# A nanobody against a YdhG-like protein, mutation by mutation

The starting design was a nanobody resting against a largely helical surface of its target, a YdhG-like domain-containing protein from Roseobacteraceae. All structures and binding effects here were computed rather than measured, and may be mistaken.

Target sequence: MEHAPAPLLALIAKWSGPAQQGLWACRAIFHDVAGAAGIGDLDESLKWGQPSWRPIKLRTGSTLRVSWDSGDPDHLPLFVDCKTDLASRMRSLYPDLPQNDGRRCLAVDLTQPLPEQAIAHLAQMTFCYHLKTASVG

Starting nanobody: EVQLVESGGGLVQPGGSLRLSCAASGFRSFAYHMSWVRQAPGKGLEWVATIKPFEGERDYVDSVKGRFTISRDNAKKSLYLQMNSLRAEDTAVYYCARGILISGAIEYRGQGTLVTVSS

The two are predicted to dock like this:
Amino acid sequence: MEHAPAPLLALIAKWSGPAQQGLWACRAIFHDVAGAAGIGDLDESLKWGQPSWRPIKLRTGSTLRVSWDSGDPDHLPLFVDCKTDLASRMRSLYPDLPQNDGRRCLAVDLTQPLPEQAIAHLAQMTFCYHLKTASVG
Amino acid sequence: EVQLVESGGGLVQPGGSLRLSCAASGFRSFAYHMSWVRQAPGKGLEWVATIKPFEGERDYVDSVKGRFTISRDNAKKSLYLQMNSLRAEDTAVYYCARGILISGAIEYRGQGTLVTVSS
Repeated sequence: MEHAPAPLLALIAKWSGPAQQGLWACRAIFHDVAGAAGIGDLDESLKWGQPSWRPIKLRTGSTLRVSWDSGDPDHLPLFVDCKTDLASRMRSLYPDLPQNDGRRCLAVDLTQPLPEQAIAHLAQMTFCYHLKTASVG
Repeated sequence: EVQLVESGGGLVQPGGSLRLSCAASGFRSFAYHMSWVRQAPGKGLEWVATIKPFEGERDYVDSVKGRFTISRDNAKKSLYLQMNSLRAEDTAVYYCARGILISGAIEYRGQGTLVTVSS
């Protein structure tokens, strides 16, 4: 729980045990991926009441959000910008992930081992989304 | 806490094969460029091969193309170098490394494994 913003801490504390563990694991992966990609720090905030991450550095990437609701307690939804092809690409790369609508949403099954490679891959594509179009070599 | 441990080196005849292994721990290796580099006796480090994060795109120095194959097993957190059609000039200490060799520098590497191709 490395220096998470107070509003994020307050929100997550209300989630189930498994959902809290899933969120913190995703957050750790997001920061590791940003470090591995050399894109600098992530902005951590709440957007529409949901935990959100995006690169601080301009024109680097897109926003990744994580949500949870007690009405579907066994899934941890991940949201991407619907104007991107990220959800569609993830459905092709990781067809076993549940609730992928090919547009803006996919989920992690909290009753199974965390799919760390899939989560990290989504994070890399999201946070580097605009770098791919720049063709930097 | 980052650890890279190479194994699988040894003595081999020209034309022979060896498979090198690298166990990676303390980081999520699938999210990084991972490389093999080598150092022949009395020489500097030479980049051999790199595998890119997730996508698995592979690149090789010209002298080993068609003979060496870099691969990884993300479940075992392991990196491999299959070396076929070995030649005397492949004799070197081989290192598994995190990242890409830039300006002769490596951020993280293991202790290496010796490959000797006797002619």

Numbering is sequential along each chain and follows no antibody scheme. In the binder's first recognition loop, CDR1, Arg28 formed salt bridges with target Asp32 and Glu116 and leaned on Ile29. Binder Phe30 covered target Glu116, Gln117 and Ala120, while binder Tyr32 met target Ala36. From CDR2, Phe54 lay against target Ala120, His121 and Gln124, and framework Asn74 hydrogen-bonded to target Gln117.

## Trial 1

The first mutation was binder Ala31 to Ile, where the alanine only grazed target Ala36. It was predicted to improve binding greatly, and the variant became the current lead.

Isoleucine nestled against target Asp32, Val33 and Ala36, probably covering helix surface that a methyl group could not reach. Elsewhere, binder Ile102 gained contact with target Ile39, and binder Asn74 lost its hydrogen bond.

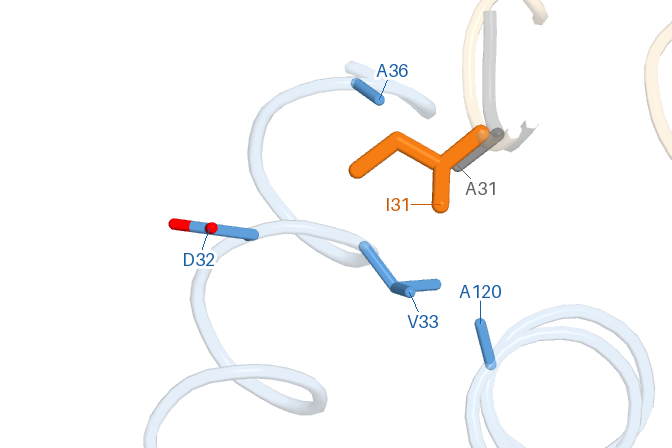
Ala31 to Ile, with the old side chain gray, the new one orange, and target Asp32, Val33, Ala36 and Ala120 blue. Only one of the repeated predictions is pictured each time, with dashes for its possible hydrogen bonds; the text goes by what most predictions agree on, which may be fewer bonds.

## Trial 2

Binder Arg28 to Tyr, Ile31 to Met and Glu55 to Asn came together. Arg28 held its salt bridges, Ile31 its helix patch, and Glu55 a hydrogen bond to target His121. Predicted binding was sharply reduced.

Tyrosine hydrogen-bonded to target Glu116, methionine kept isoleucine's partners, and asparagine made no lasting contact. Lost charge pairing was a plausible cause, although no mutation was isolated.

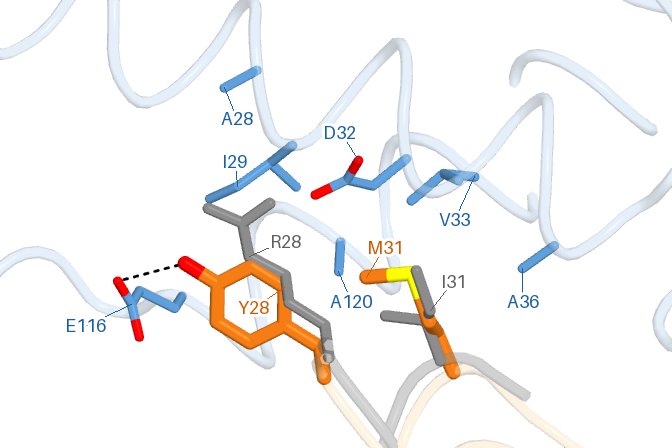
Ile31 to Met and Arg28 to Tyr, near target Ile29, Asp32, Val33, Ala36 and Glu116.

## Trial 3

Binder Phe30 to Val replaced the ring lying across target Glu116, Gln117 and Ala120. This was predicted to impair binding.

Valine merely brushed target Gln117, and binder Arg28 came away from target Ile29. The smaller side chain was apparently too short to span the patch.

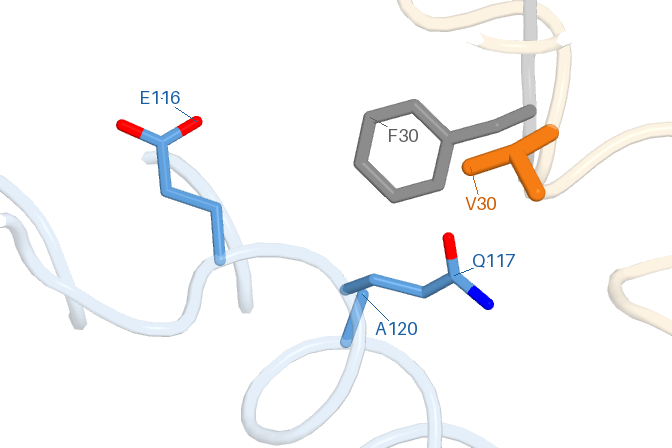
Phe30 to Val, beside target Glu116, Gln117 and Ala120.

## Trial 4

Binder Arg28 to Pro and Tyr32 to Ile replaced the salt-bridging residue and the ring on target Ala36. The pair was predicted to be strongly deleterious.

The nanobody could not be placed reliably, so no new contacts could be read. Lost charge, proline's backbone constraint or the missing ring might each have contributed.

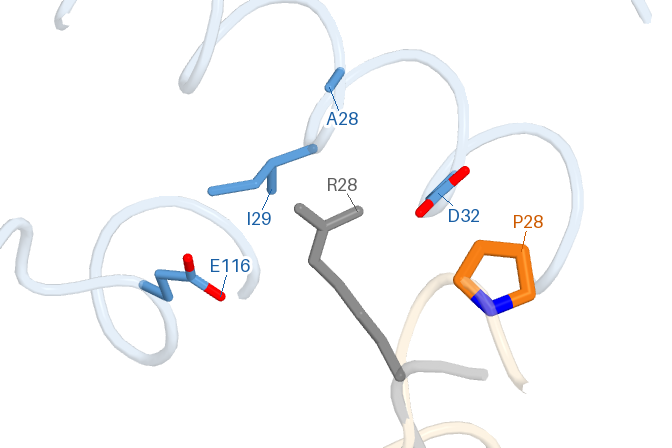
Arg28 to Pro, overlaid on the earlier design's pose, with target Ala28, Ile29, Asp32 and Glu116.

## Trial 5

Binder Tyr32 to Phe removed the hydroxyl from the ring touching target Ala36. The mutation was predicted to destabilize the complex severely.

Phenylalanine still touched that alanine, but binder Arg28 lost target Ile29, and binder Phe30 lost target Glu116 and Ala120. The hydroxyl may have helped position CDR1, although its contacts did not show how.

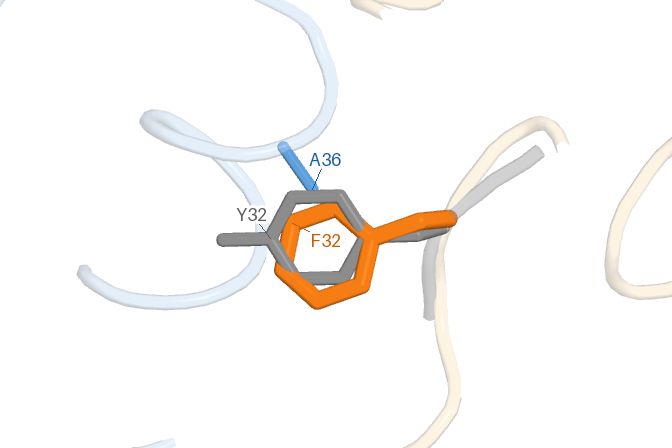
Tyr32 to Phe, beside target Ala36.

## Trial 6

Binder Arg28 to Ile put a hydrophobic branch where arginine had engaged target Ile29, Asp32 and Glu116. Predicted binding fell steeply.

Isoleucine only skimmed those residues, and binder Phe30 lost target Ala120. This single mutation suggested that the acidic patch favored arginine's reach and positive charge.

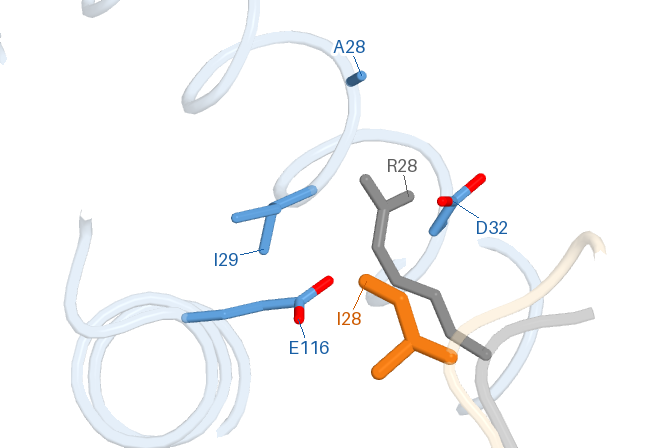
Arg28 to Ile, with target Ala28, Ile29, Asp32 and Glu116.

## Trial 7

In CDR3 came binder Ile102 to Trp. Isoleucine shared a backbone hydrogen bond with target Ala37 and lay along Ala37, Gly38 and Ile39. Tryptophan was predicted to impair binding greatly.

No dependable arrangement of the complex emerged. Perhaps the indole was too bulky for the place where the target's helix gave way to a loop.

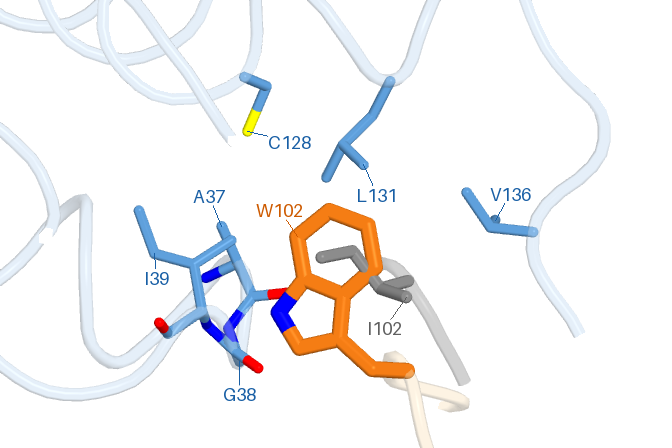
Ile102 to Trp, overlaid on the earlier design's pose, near target Ala37, Gly38, Ile39, Cys128 and Leu131.

## Trial 8

Binder Leu101 to Gln was paired with Ile102 to Leu. The original residues made backbone hydrogen bonds with target Ala36 and Ala37, respectively, and Leu101 also touched target Ala37 and Gln124. The combination was predicted to be highly deleterious.

The nanobody shifted, neither new residue held a contact, and binder Phe54 lost target Gln117. The loop may have stopped presenting its backbone to the helix end.

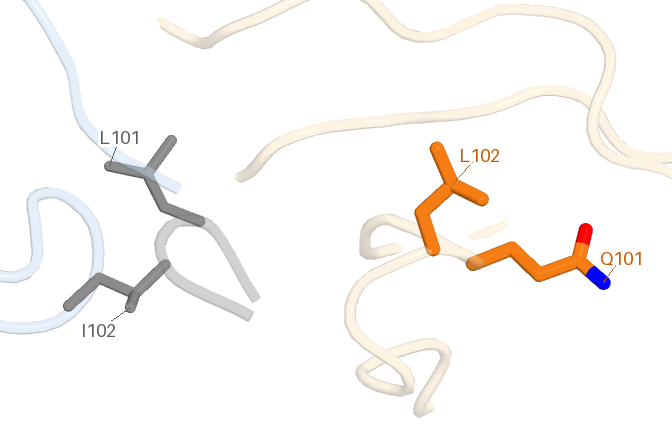
Leu101 to Gln and Ile102 to Leu, with the old binder overlaid on the new pose and no target residue near enough to draw.

## Trial 9

Binder Ile102 to Pro altered the residue bonded to target Ala37 and resting on Gly38 and Ile39. Predicted binding was reduced.

The binder moved, proline found no steady partner, and binder Leu101 lost its backbone bond to target Ala36. Proline lacks an amide hydrogen and restricts the backbone, either of which could have disturbed this pairing.

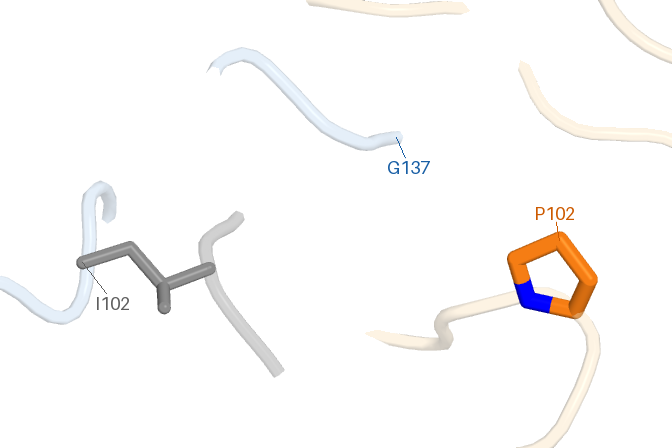
Ile102 to Pro, with the old binder overlaid on the new pose, near target Gly137.

## Trial 10

This trial combined binder Gly99 to Val, Leu101 to Gln and Ile102 to Leu. Glycine grazed target Ala36, while the other two supplied the backbone bonds to target Ala36 and Ala37. The set was predicted to improve binding, and all three mutations entered the current lead.

Both backbone bonds survived. Binder Gln101 added a hydrogen bond to target Gln124, and binder Leu102 rested on target Gly38. Only Val99 distinguished this variant from trial 8, so it made the difference in that background. Since it scarcely touched the target, it probably worked by steadying the loop, valine being less flexible than glycine.

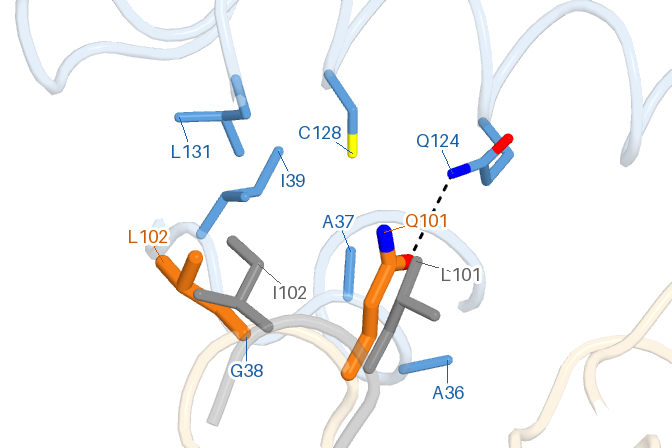
Leu101 to Gln and Ile102 to Leu, near target Ala36, Ala37, Gly38, Ile39 and Gln124.

## Trial 11

Next came binder Arg28 to Asn, Glu55 to Ser and Leu102 to Phe. Arginine held its salt bridges, glutamate touched target Leu93 and His121, and leucine met target Ala37 and Gly38. Together they were predicted to destabilize the complex markedly.

Phenylalanine kept the backbone bond and reached target Ile39, Cys128 and Leu131, but asparagine and serine made no lasting contacts. Those losses likely outweighed anything the ring offered.

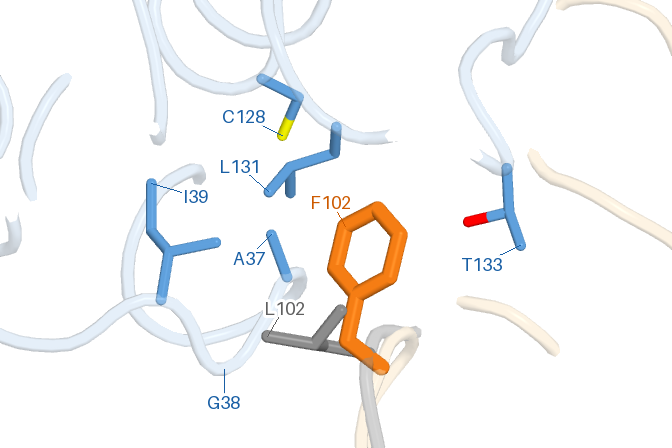
Leu102 to Phe, near target Ala37, Gly38, Ile39, Cys128 and Leu131.

## Trial 12

Binder Tyr32 to Leu accompanied Gly104 to Val. Tyrosine sat on target Ala36, whereas glycine had no regular target partner. Predicted binding was greatly reduced.

The binder's placement became uncertain. Losing tyrosine was a reasonable suspect, given trial 5, but the valine could also have contributed.

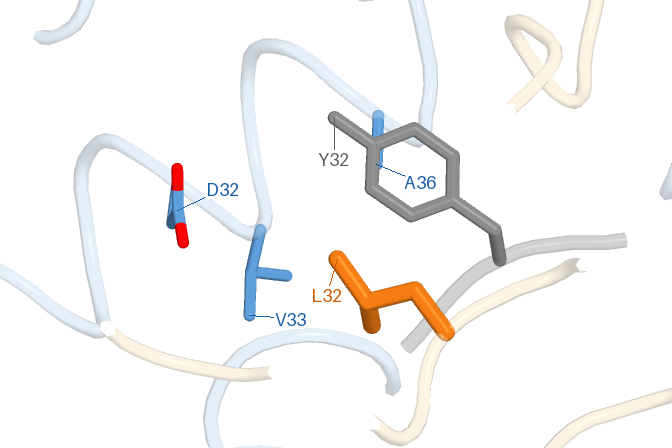
Tyr32 to Leu, with target Asp32, Val33 and Ala36.

## Trial 13

Binder Ala105 to Glu and Glu107 to Asp changed two CDR3 residues without persistent target contacts. The pair was predicted to be beneficial, and both joined the current lead.

Neither new residue engaged the target steadily, so the contacts did not explain the gain.

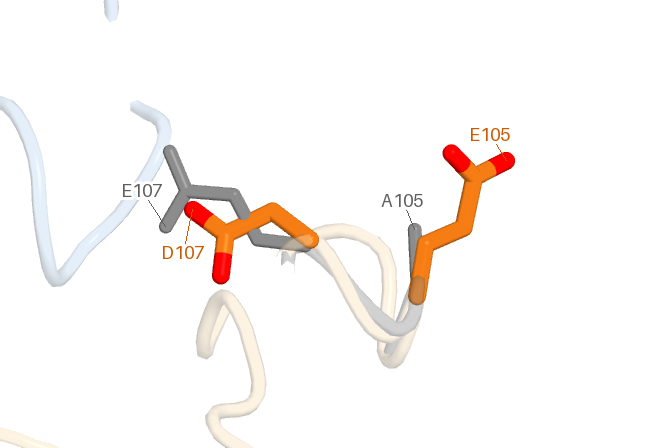
Ala105 to Glu and Glu107 to Asp, with no target residue near enough to draw.

## Trial 14

Binder Tyr32 to Leu, Phe54 to Tyr and Ile100 to Leu were combined. Tyrosine touched target Ala36, phenylalanine covered target Ala120, His121 and Gln124, and isoleucine skimmed target Gly35 through Gly38. The trio was predicted to impair binding severely.

No trustworthy pose resulted. Blame could not be apportioned, although the same had happened whenever binder position 32 lost its ring.

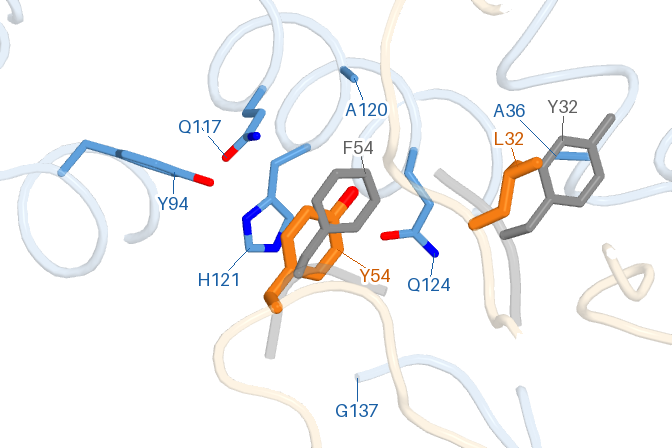
Phe54 to Tyr and Tyr32 to Leu, near target Ala36, Gln117, Ala120, His121 and Gln124.

## Trial 15

Here the mutations were binder Arg28 to Trp, Val99 to Ser and Ile100 to Tyr. Arginine paired with target Asp32 and Glu116, while the others lightly touched the region around target Ala36. The set was predicted to be strongly deleterious.

Tryptophan spread over target Ile29, Glu116, Gln117 and Ala120 without salt bridges, and binder Phe30 lost target Glu116 and Ala120. Serine still grazed target Ala36, and tyrosine took over target Gly38 from binder Leu102. Lost charge pairing, competition between rings or a looser CDR3 might have been responsible.

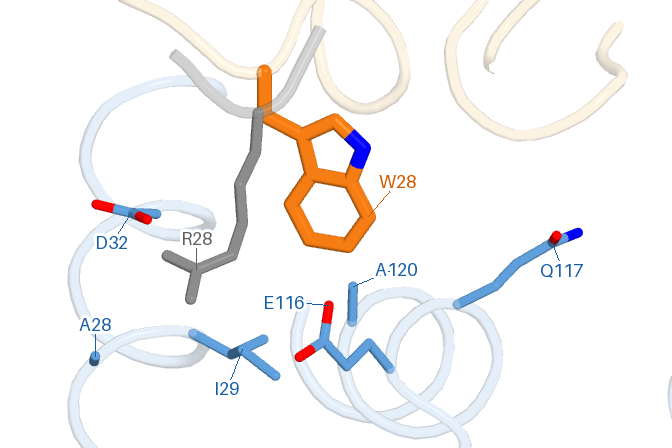
Arg28 to Trp, near target Ile29, Asp32, Glu116, Gln117 and Ala120.

## What this target wants from a binder

The best design overall came from trial 13, with predicted binding greatly improved over the start and a confidently modelled interface. It carried Ala31 to Ile, Gly99 to Val, Leu101 to Gln, Ile102 to Leu, Ala105 to Glu and Glu107 to Asp.

Final nanobody: EVQLVESGGGLVQPGGSLRLSCAASGFRSFIYHMSWVRQAPGKGLEWVATIKPFEGERDYVDSVKGRFTISRDNAKKSLYLQMNSLRAEDTAVYYCARVIQLSGEIDYRGQGTLVTVSS

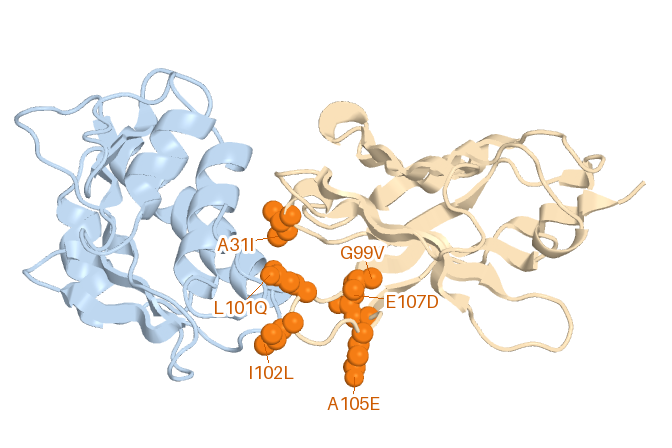
The final complex, with the target pale blue, the binder pale orange, and side chains differing from the start as orange spheres.

In the binder's CDR1, the predictions favored a long, positive Arg28 for the target's acidic pair, an aromatic Phe30, a hydrophobic Ile31, and Tyr32 complete with its hydroxyl. Binder Phe54 supplied another ring against helical surface, though it was never varied alone.

In CDR3, they favored backbone pairing with target Ala36 and Ala37, which binder Gln101 and Leu102 maintained when accompanied by Val99. Acidic Glu105 and Asp107 helped as a pair, for unclear reasons.

The predictions argued against removing the binder's charge at 28, shrinking 30, replacing tyrosine at 32, or putting tryptophan or proline at 102. Variants that added aromatic contacts while surrendering the salt bridges also fared poorly.